Biochemist: Our target is a putative pre-16S rRNA nuclease from Bacteroidota, or possibly one domain of it: MTGGRTIGIDFGTKRVGLAIADPLNLFSQPVGTYSPDEVVDVLKRLKADEGLALIVIGWPFEEDGSEGKATERVQNYLNRLANLFPKTRFVKHDERYTTHQARELIKAGSKPSLKKSGRGRVDTAAACIILQEYLEDAY

The starting binder is a 117-residue nanobody: QVQLVESGGGLVQSGDSLRLSCTASGRLSSFYLVGWYRQAPGKRRELVADIDRHGITNYADSVKGRFTISRDNTKDTVYLQMNSLKPEDTAVYYCNAILHKTNEEYWGKGTQVTVSS

Folding the sequences together gives this model.
Amino acid sequence: MTGGRTIGIDFGTKRVGLAIADPLNLFSQPVGTYSPDEVVDVLKRLKADEGLALIVIGWPFEEDGSEGKATERVQNYLNRLANLFPKTRFVKHDERYTTHQARELIKAGSKPSLKKSGRGRVDTAAACIILQEYLEDAY
Amino acid sequence: QVQLVESGGGLVQSGDSLRLSCTASGRLSSFYLVGWYRQAPGKRRELVADIDRHGITNYADSVKGRFTISRDNTKDTVYLQMNSLKPEDTAVYYCNAILHKTNEEYWGKGTQVTVSS
């Protein structure tokens, strides 16, 4: 009901994509791409202005469902955010449940050959897809 | 309408195990994220563990490897198996659940866990 907005995160060690759900939790909207440290400032402002109820963060399981270095990096970042926002809840969104289109955008965001500005739009788009899949998840 | 009822708390010795249960009065599957928080005297309520509808878990660093969360939707119950208990695990343990899409949050009344040295 209340408690603030829902945020989607596509984490990378250099760049983090952010998306936000509308207040009724129907549609994801782009916020931007930031460094991991800049995201903290963005989330602090959002918490102060509108509240920060839930963060949906993409979870890069290995193809066989196991965890490894990629999930360890995201877990460390999640732990940092949880310390900073102790009332905020976190959902790990399994990236293997994403559509083909979302998977391609998420993979493109991790490719080292893309230009920074192009990777920024991809990272934000991936966050939007992650959040939209959470919002549309059926029982 | 939905109530969360915890059980299984008590007094145990350091090194013992304890299993907490949280039963929902409605369908547990209606909750996307369910879990356990704890609050020791003079401390903030903190996450212990949670589990989402797909079975993906998250644990506080202080309990990782010792505690295990699970959910049984057929019994509308979430369990917290607490092994190798330490005096610092002493707290009131609260069940928490979040409804899908609305971010509505439900809390149980809590169950006391006391671990003596």
């Amino acid at each position: 009901m209340t408690g603030g907005r829902t945020i989607g995160i596509d984490f990378g060690t250099k760049r983090v994509g952010l998306a936000i759900a509308d207040p009724l939790n129907l549609f994801s909207q782009p916020v931007g791409t930031y460094s991991p440290d800049e995201v903290v400032d963005v989330l602090k402002r959002l918490k102060a202005d509108e509240g920060l109820a839930l963060i949906v963060i993409g979870w890069p399981f290995e193809e066989d469902g196991s965890e490894g270095k990629a999930t360890e990096r995201v877990q460390n970042y999640l732990n940092r955010l949880a310390n900073l926002f102790p009332k905020t809840r976190f959902v790990k969104h399994d990236e293997r449940y994403t559509t083909h289109q979302a998977r391609e955008l998420i993979k493109a965001g991790s490719k080292p050959s893309l230009k920074k500005s192009g990777r920024g739009r991809v990272d934000t788009a991936a966050a939007c897809i992650i959040l939209q899949e959470y919002l549309e998840d059926a029982y | 309408q939905v109530q969360l009822v915890e059980s299984g708390g008590g007094l145990v010795q350091s090194g013992d195990s304890l299993r907490l249960s949280c039963t929902a009065s409605g369908r547990l599957s209606s909750f996307y994220l369910v879990g356990w928080y704890r609050q020791a005297p003079g401390k903030r309520r903190e996450l212990v563990a949670d589990i989402d509808r797909h079975g993906i878990t998250n644990y506080a660093d202080s309990v990782k490897g010792r505690f295990t969360i699970s959910r049984d939707n057929t019994k509308d119950t979430v369990y917290l198996q607490m092994n190798s208990l330490k005096p610092e695990d002493t707290a009131v343990y609260y069940c928490n659940a979040i409804l899908h899409k609305t971010n509505e949050e439900y809390w149980g009344k809590g169950t006391q866990v006391t671990v003596s040295s």

Where does it sit on the target?

Structural biologist: All the structures and binding effects here are computed, not measured. The nanobody is modelled against the target strand carrying Arg89, Val91 and Lys92, the C-terminal stretch around Tyr134 and Asp137, and a patch formed by Thr6, Asn25 and Ala53. Numbering runs sequentially along each chain and follows no antibody scheme.

Biochemist: Would you keep the binder mutant H54R or drop it?

Structural biologist: Drop it; predicted binding suffers badly against the starting design, our reference. In CDR2, His54 lies against target Asp137 and hydrogen-bonds to it. Arginine might seem a natural partner for aspartate, but the mutant cannot be placed reliably. Perhaps the compact ring matters more than a positive charge.

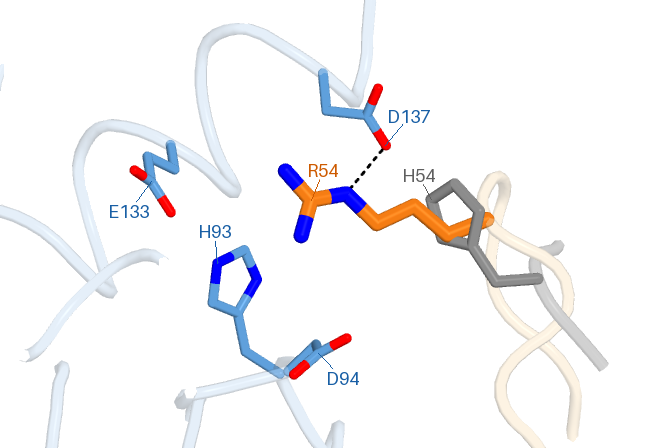
H54R near target Asp94, Glu133 and Asp137, with the old side chain gray, the new one orange and target residues blue. Dashes in these pictures mark polar contacts in a single prediction; only those that persist from model to model count as bonds in the text.

Biochemist: Where does E105D stand relative to the reference?

Structural biologist: Behind it in predicted binding. Glu105 in CDR3 forms a salt bridge with target Arg89. Aspartate keeps the charge but is one methylene shorter, so it may lack the reach, though the mutant's position is too uncertain to tell.

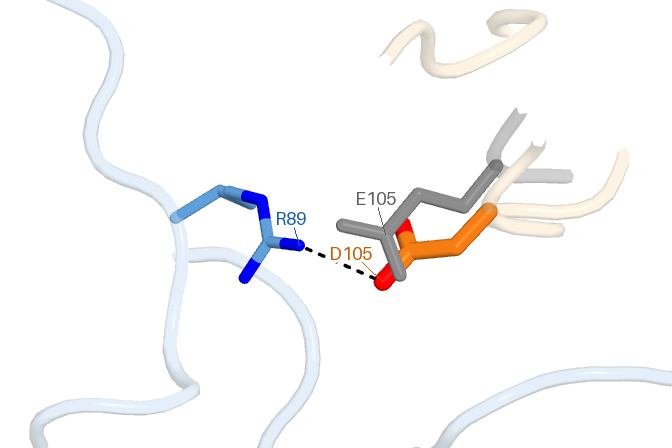
E105D beside target Arg89.

Biochemist: How is binding affected by N58W/N103I?

Structural biologist: Very negatively, the prediction says. Asn58 in CDR2 rests against target Lys92, while Asn103 in CDR3 hydrogen-bonds to target Thr6 and touches Ala53. Tryptophan adds considerable bulk, and isoleucine's side chain cannot hydrogen-bond. No dependable arrangement emerges, and either substitution could be responsible.

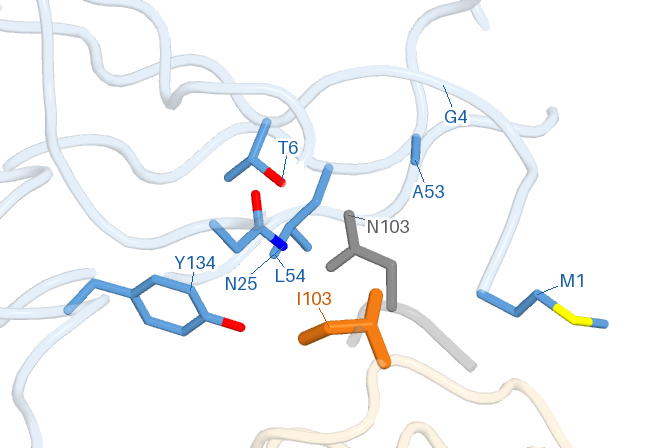
N103I, overlaid on the reference pose, near target Thr6, Asn25 and Ala53.

Biochemist: Would N58I/K101R bind less well than the reference?

Structural biologist: No, it is predicted to bind better, and it becomes the reference. Ile58 keeps the contact with target Lys92 and adds Phe90, a suitable neighbour for a hydrophobic side chain. In CDR3, Arg101 retains lysine's backbone hydrogen bond to target Asn25 and also leans on Tyr139. Elsewhere, binder Asp50 gains a salt bridge with target Arg89. The substitutions come together, so neither can take the credit alone.

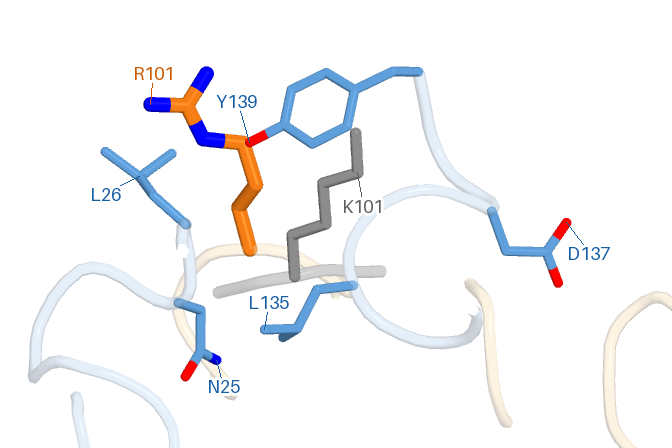
K101R with target Asn25, Leu135 and Tyr139.

Biochemist: Could adding R53I/T102I give a tighter hold?

Structural biologist: No, a much looser hold is expected, with no clear binding geometry. In the reference, Arg53 in CDR2 hydrogen-bonds to the backbone of target Asp137, while Thr102 in CDR3 only grazes target Met1 and Thr2. Losing arginine's bond may matter, as may putting a hydrophobic group where there is little to cover it.

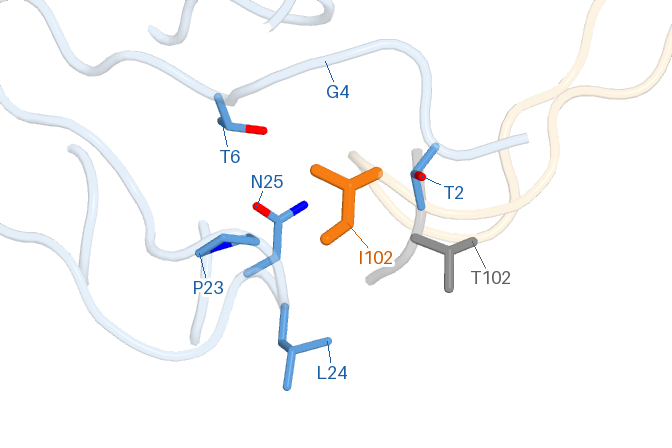
T102I, overlaid on the reference pose, near target Thr2, Leu24 and Asn25.

Biochemist: For deciding what to keep, should V34Y/T57D bind worse than the reference?

Structural biologist: Yes, worse in the prediction. Position 34 in CDR1 only brushes target Arg89, whether valine or tyrosine. In CDR2, Asp57 preserves threonine's backbone hydrogen bond to target Lys92, and binder Asn103 even gains a bond to the backbone of target Gly4. The contacts don't explain the decline.

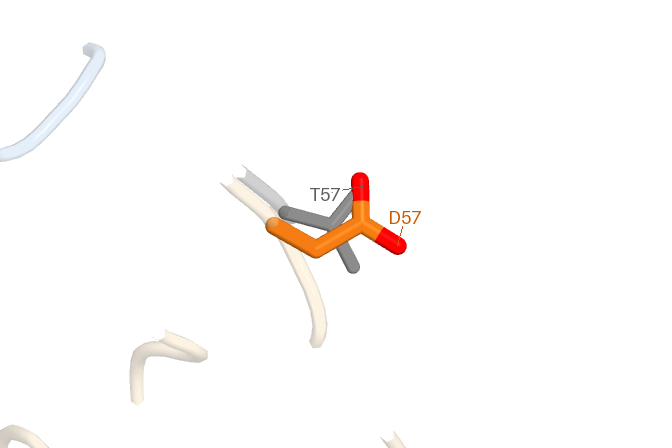
T57D, with no target residue close enough to be drawn.

Biochemist: Would you keep I56D or drop it?

Structural biologist: Drop it; computed binding falls sharply. Ile56 in CDR2 nestles against target Phe61 and Lys92. Aspartate could in principle pair with the lysine, but the mutant finds no convincing placement. The aromatic ring and lysine's hydrocarbon stem probably need a nonpolar partner, and shielding a charge from water is costly.

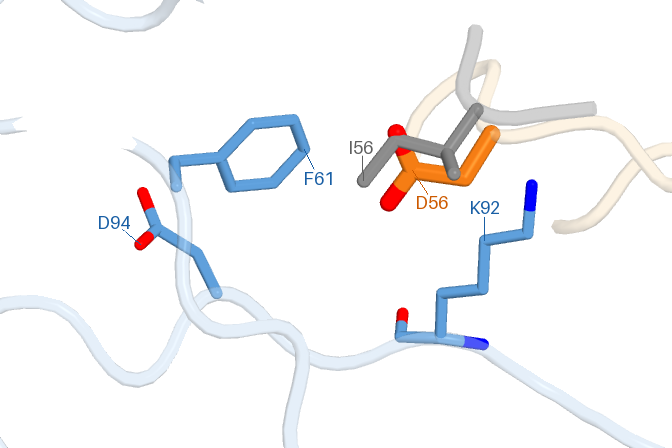
I56D beside target Phe61, Lys92 and Asp94.

Biochemist: Where does R101T/T102I stand against the reference?

Structural biologist: Far behind, as modelled, and its contacts are unresolved. Threonine could still offer binder Arg101's backbone bond to target Asn25, but may be too short to reach Tyr139. Binder Thr102 has little contact to lose. Both mutants carrying T102I fare poorly, yet neither isolates it.

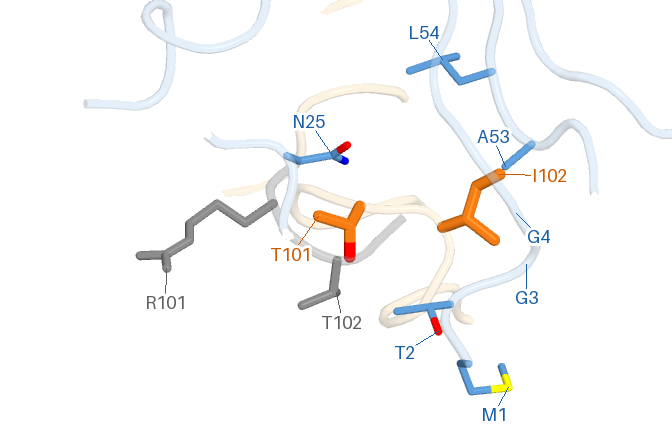
R101T/T102I, overlaid on the reference pose, near target Met1, Thr2 and Asn25.

Biochemist: What does D50E do to binding?

Structural biologist: It is predicted to weaken it greatly. Asp50 in CDR2 makes a salt bridge with target Arg89. Glutamate has the same charge, but yields no trustworthy model of the complex. Its extra methylene may push the carboxylate out of position.

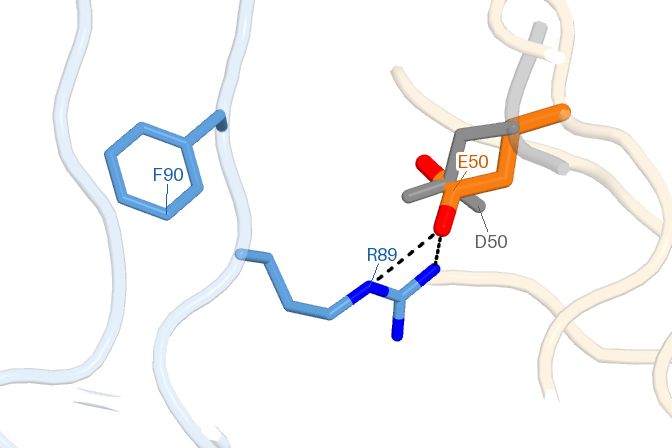
D50E near target Arg89 and Phe90.

Biochemist: Would D50Y bind less well than the reference?

Structural biologist: Yes, far less well by prediction, and its orientation is uncertain. Tyrosine can stack with arginine, but it gives up the charge that pairs with target Arg89. Together with D50E, this suggests the position needs both a negative charge and a short side chain.

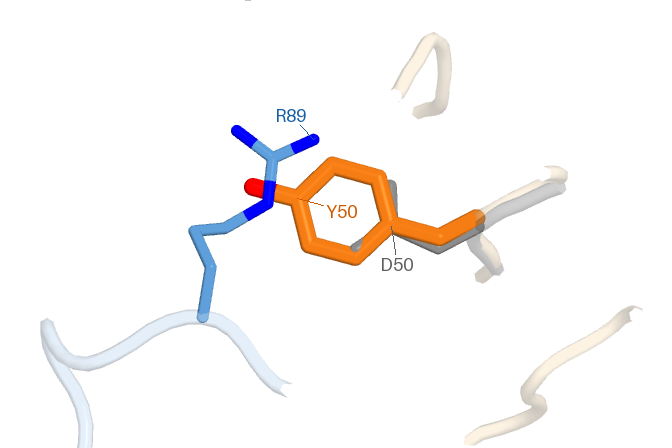
D50Y, overlaid on the reference pose, beside target Arg89.

Biochemist: Could L33F tighten the hold on the target?

Structural biologist: No, the modelled hold is much looser. Leu33 in CDR1 fits against target Arg89 and Val91. Phenylalanine is also hydrophobic, but its rigid ring may not fit the same space. Without a reliable mutant structure, that crowding remains an inference.

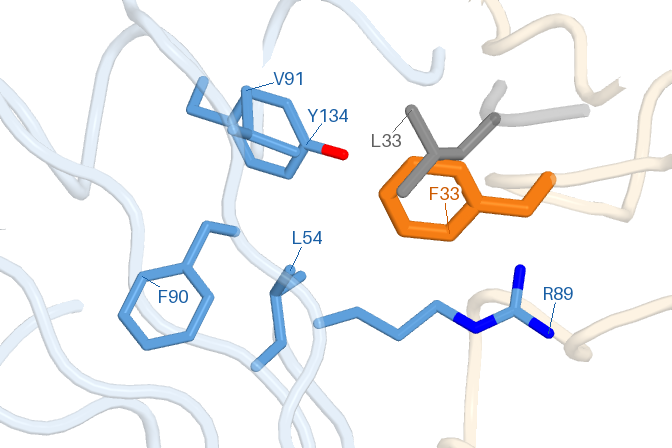
L33F among target Arg89, Val91 and Tyr134.

Biochemist: Should we expect H54R/N103Y to bind worse than the reference?

Structural biologist: Yes, the prediction is far worse, with no settled placement. Binder His54 normally hydrogen-bonds to target Asp137, and binder Asn103 to target Thr6; both give way to larger side chains. H54R is already damaging alone in the starting design, so this says little about tyrosine.

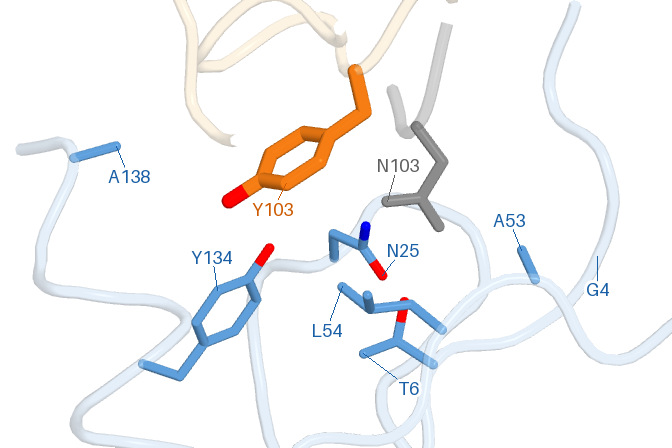
N103Y, overlaid on the reference pose, near target Thr6, Ala53 and Tyr134.

Biochemist: Is I98L one to keep or drop?

Structural biologist: Keep it; predicted binding improves, making this the new reference. Both isomers sit against target Arg89 from CDR3, and the gains appear further along that loop. Binder His100 adds a hydrogen bond from its backbone to target Asn25 and another to the backbone of target Leu135. Binder Asn103 bonds to the backbone of target Gly4. Moving the side chain's branch point outward may let the loop settle more favorably.

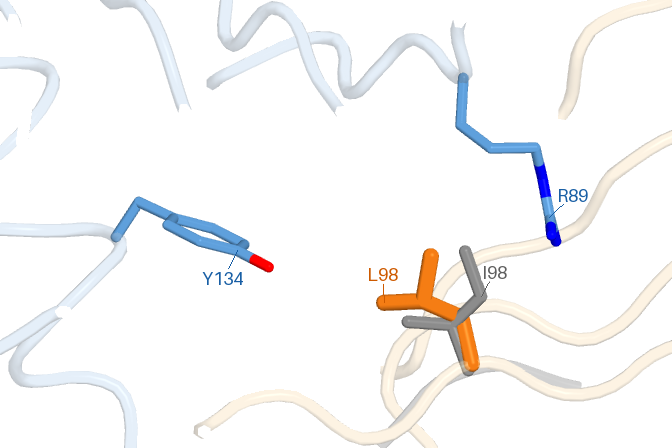
I98L with target Arg89 and Tyr134.

Biochemist: Where does S30R/H54R stand relative to that reference?

Structural biologist: Far behind in the predictions, with no well-defined complex. Ser30 in CDR1 has no consistent target contact, whereas binder His54 still bonds to target Asp137. Losing the histidine could account for the result, though the effect of S30R is not separated out.

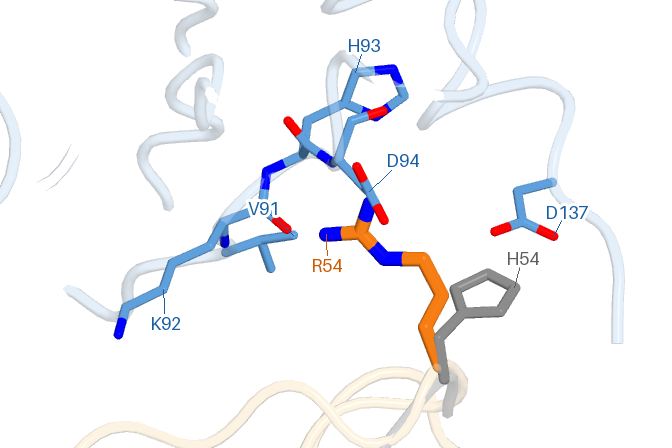
H54R, overlaid on the reference pose, near target Lys92, Asp94 and Asp137.

Biochemist: How is binding affected by T57I?

Structural biologist: Negatively, by a large computed margin. Binder Thr57 makes a backbone hydrogen bond to target Lys92, whereas Ile57 scarcely reaches that residue. Binder His100 also loses its bond to the backbone of target Leu135. Since aspartate preserves the Lys92 bond in V34Y/T57D, a polar side chain here may help position the main chain.

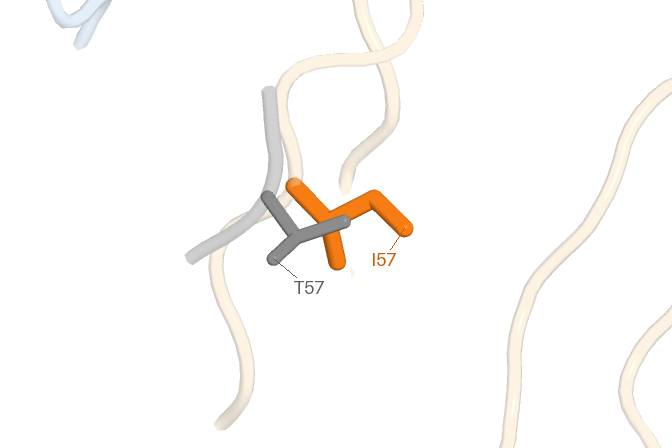
T57I, with no target residue near enough to appear.

Biochemist: Would I58L/T102P bind less well than the reference?

Structural biologist: Yes, it is expected to bind much less well. Binder Ile58 lies against target Phe90 and Lys92, while binder Thr102 skims target Thr2 and Asn25. Leucine reshapes the packing surface, and proline restricts the CDR3 backbone. Either could hurt, and the mutant's geometry is too doubtful to distinguish them.

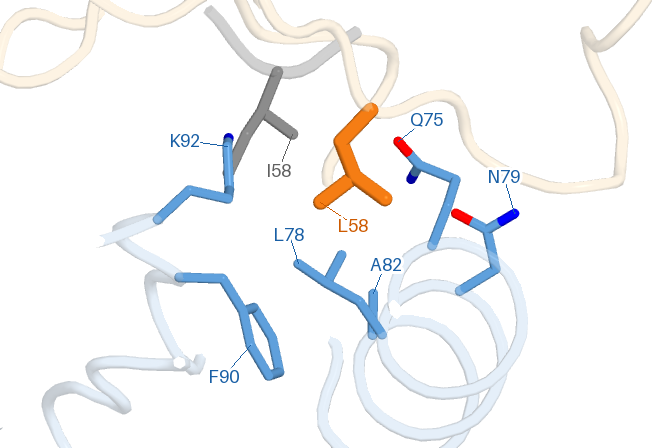
I58L near target Leu78, Phe90 and Lys92.

Biochemist: Could N103L give the binder a tighter hold?

Structural biologist: No, a far looser one is predicted. Binder Asn103 hydrogen-bonds to target Thr6, Asn25 and the backbone of Gly4, while touching Ala53. Leucine is similar in size but lacks the amide. The mutant has no credible fit, plausibly because those polar groups lose their partner.

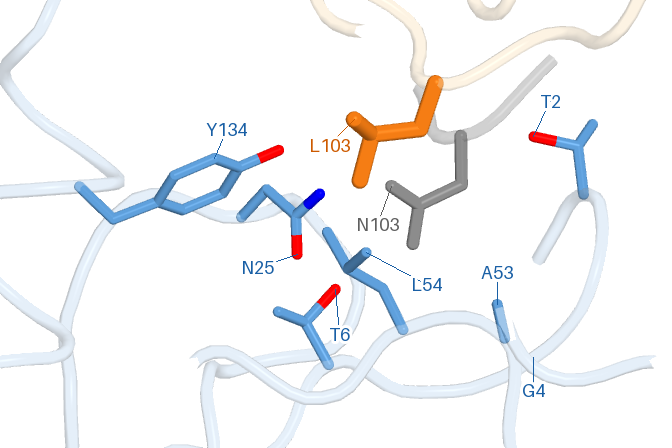
N103L, overlaid on the reference pose, near target Gly4, Thr6 and Asn25.

Biochemist: Which design comes out best overall?

Structural biologist: The one carrying N58I/I98L/K101R. It is predicted to bind far better than the start, with moderate confidence in its interface: QVQLVESGGGLVQSGDSLRLSCTASGRLSSFYLVGWYRQAPGKRRELVADIDRHGITIYADSVKGRFTISRDNTKDTVYLQMNSLKPEDTAVYYCNALLHRTNEEYWGKGTQVTVSS

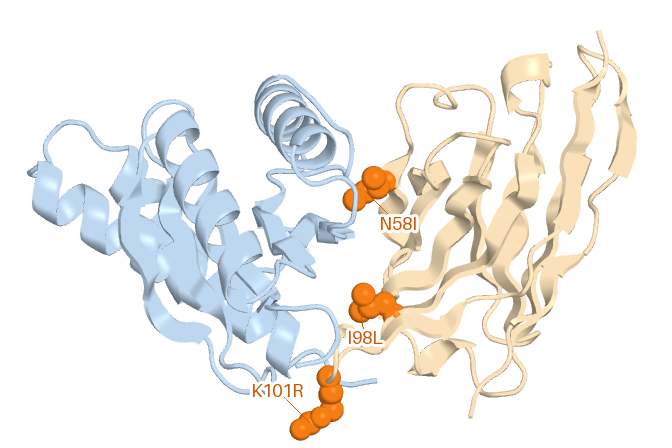
The final complex, with the target pale blue, the binder pale orange and the N58I/I98L/K101R side chains as orange spheres.

Biochemist: What does this target want from a binder?

Structural biologist: The predictions favor surrounding target Arg89 with acids of particular lengths, binder Asp50 and Glu105, supported by hydrogen bonds from Tyr37 and Asn96 and packing from Leu33 and Leu98. Around target Phe61, Phe90 and Lys92, they favor aliphatic side chains, binder Ile56 and Ile58, with Thr57 supplying a backbone bond. The benefit of Ile58 is seen only together with Arg101.

The polar parts of the site call for hydrogen-bonding partners. Binder Tyr32, Arg53 and His54 meet target Asp137, binder His100 engages target Asn25, Tyr134 and Leu135, and binder Asn103 offers a small amide to target Gly4, Thr6 and Asn25.

In the binder, the predictions argue against arginine at 54, aspartate at 56, an aromatic ring at 33 or 50, and hydrophobic replacements at 57 or 103. They also disfavor exchanging aspartate and glutamate at 50 or 105, where reach appears to matter along with charge.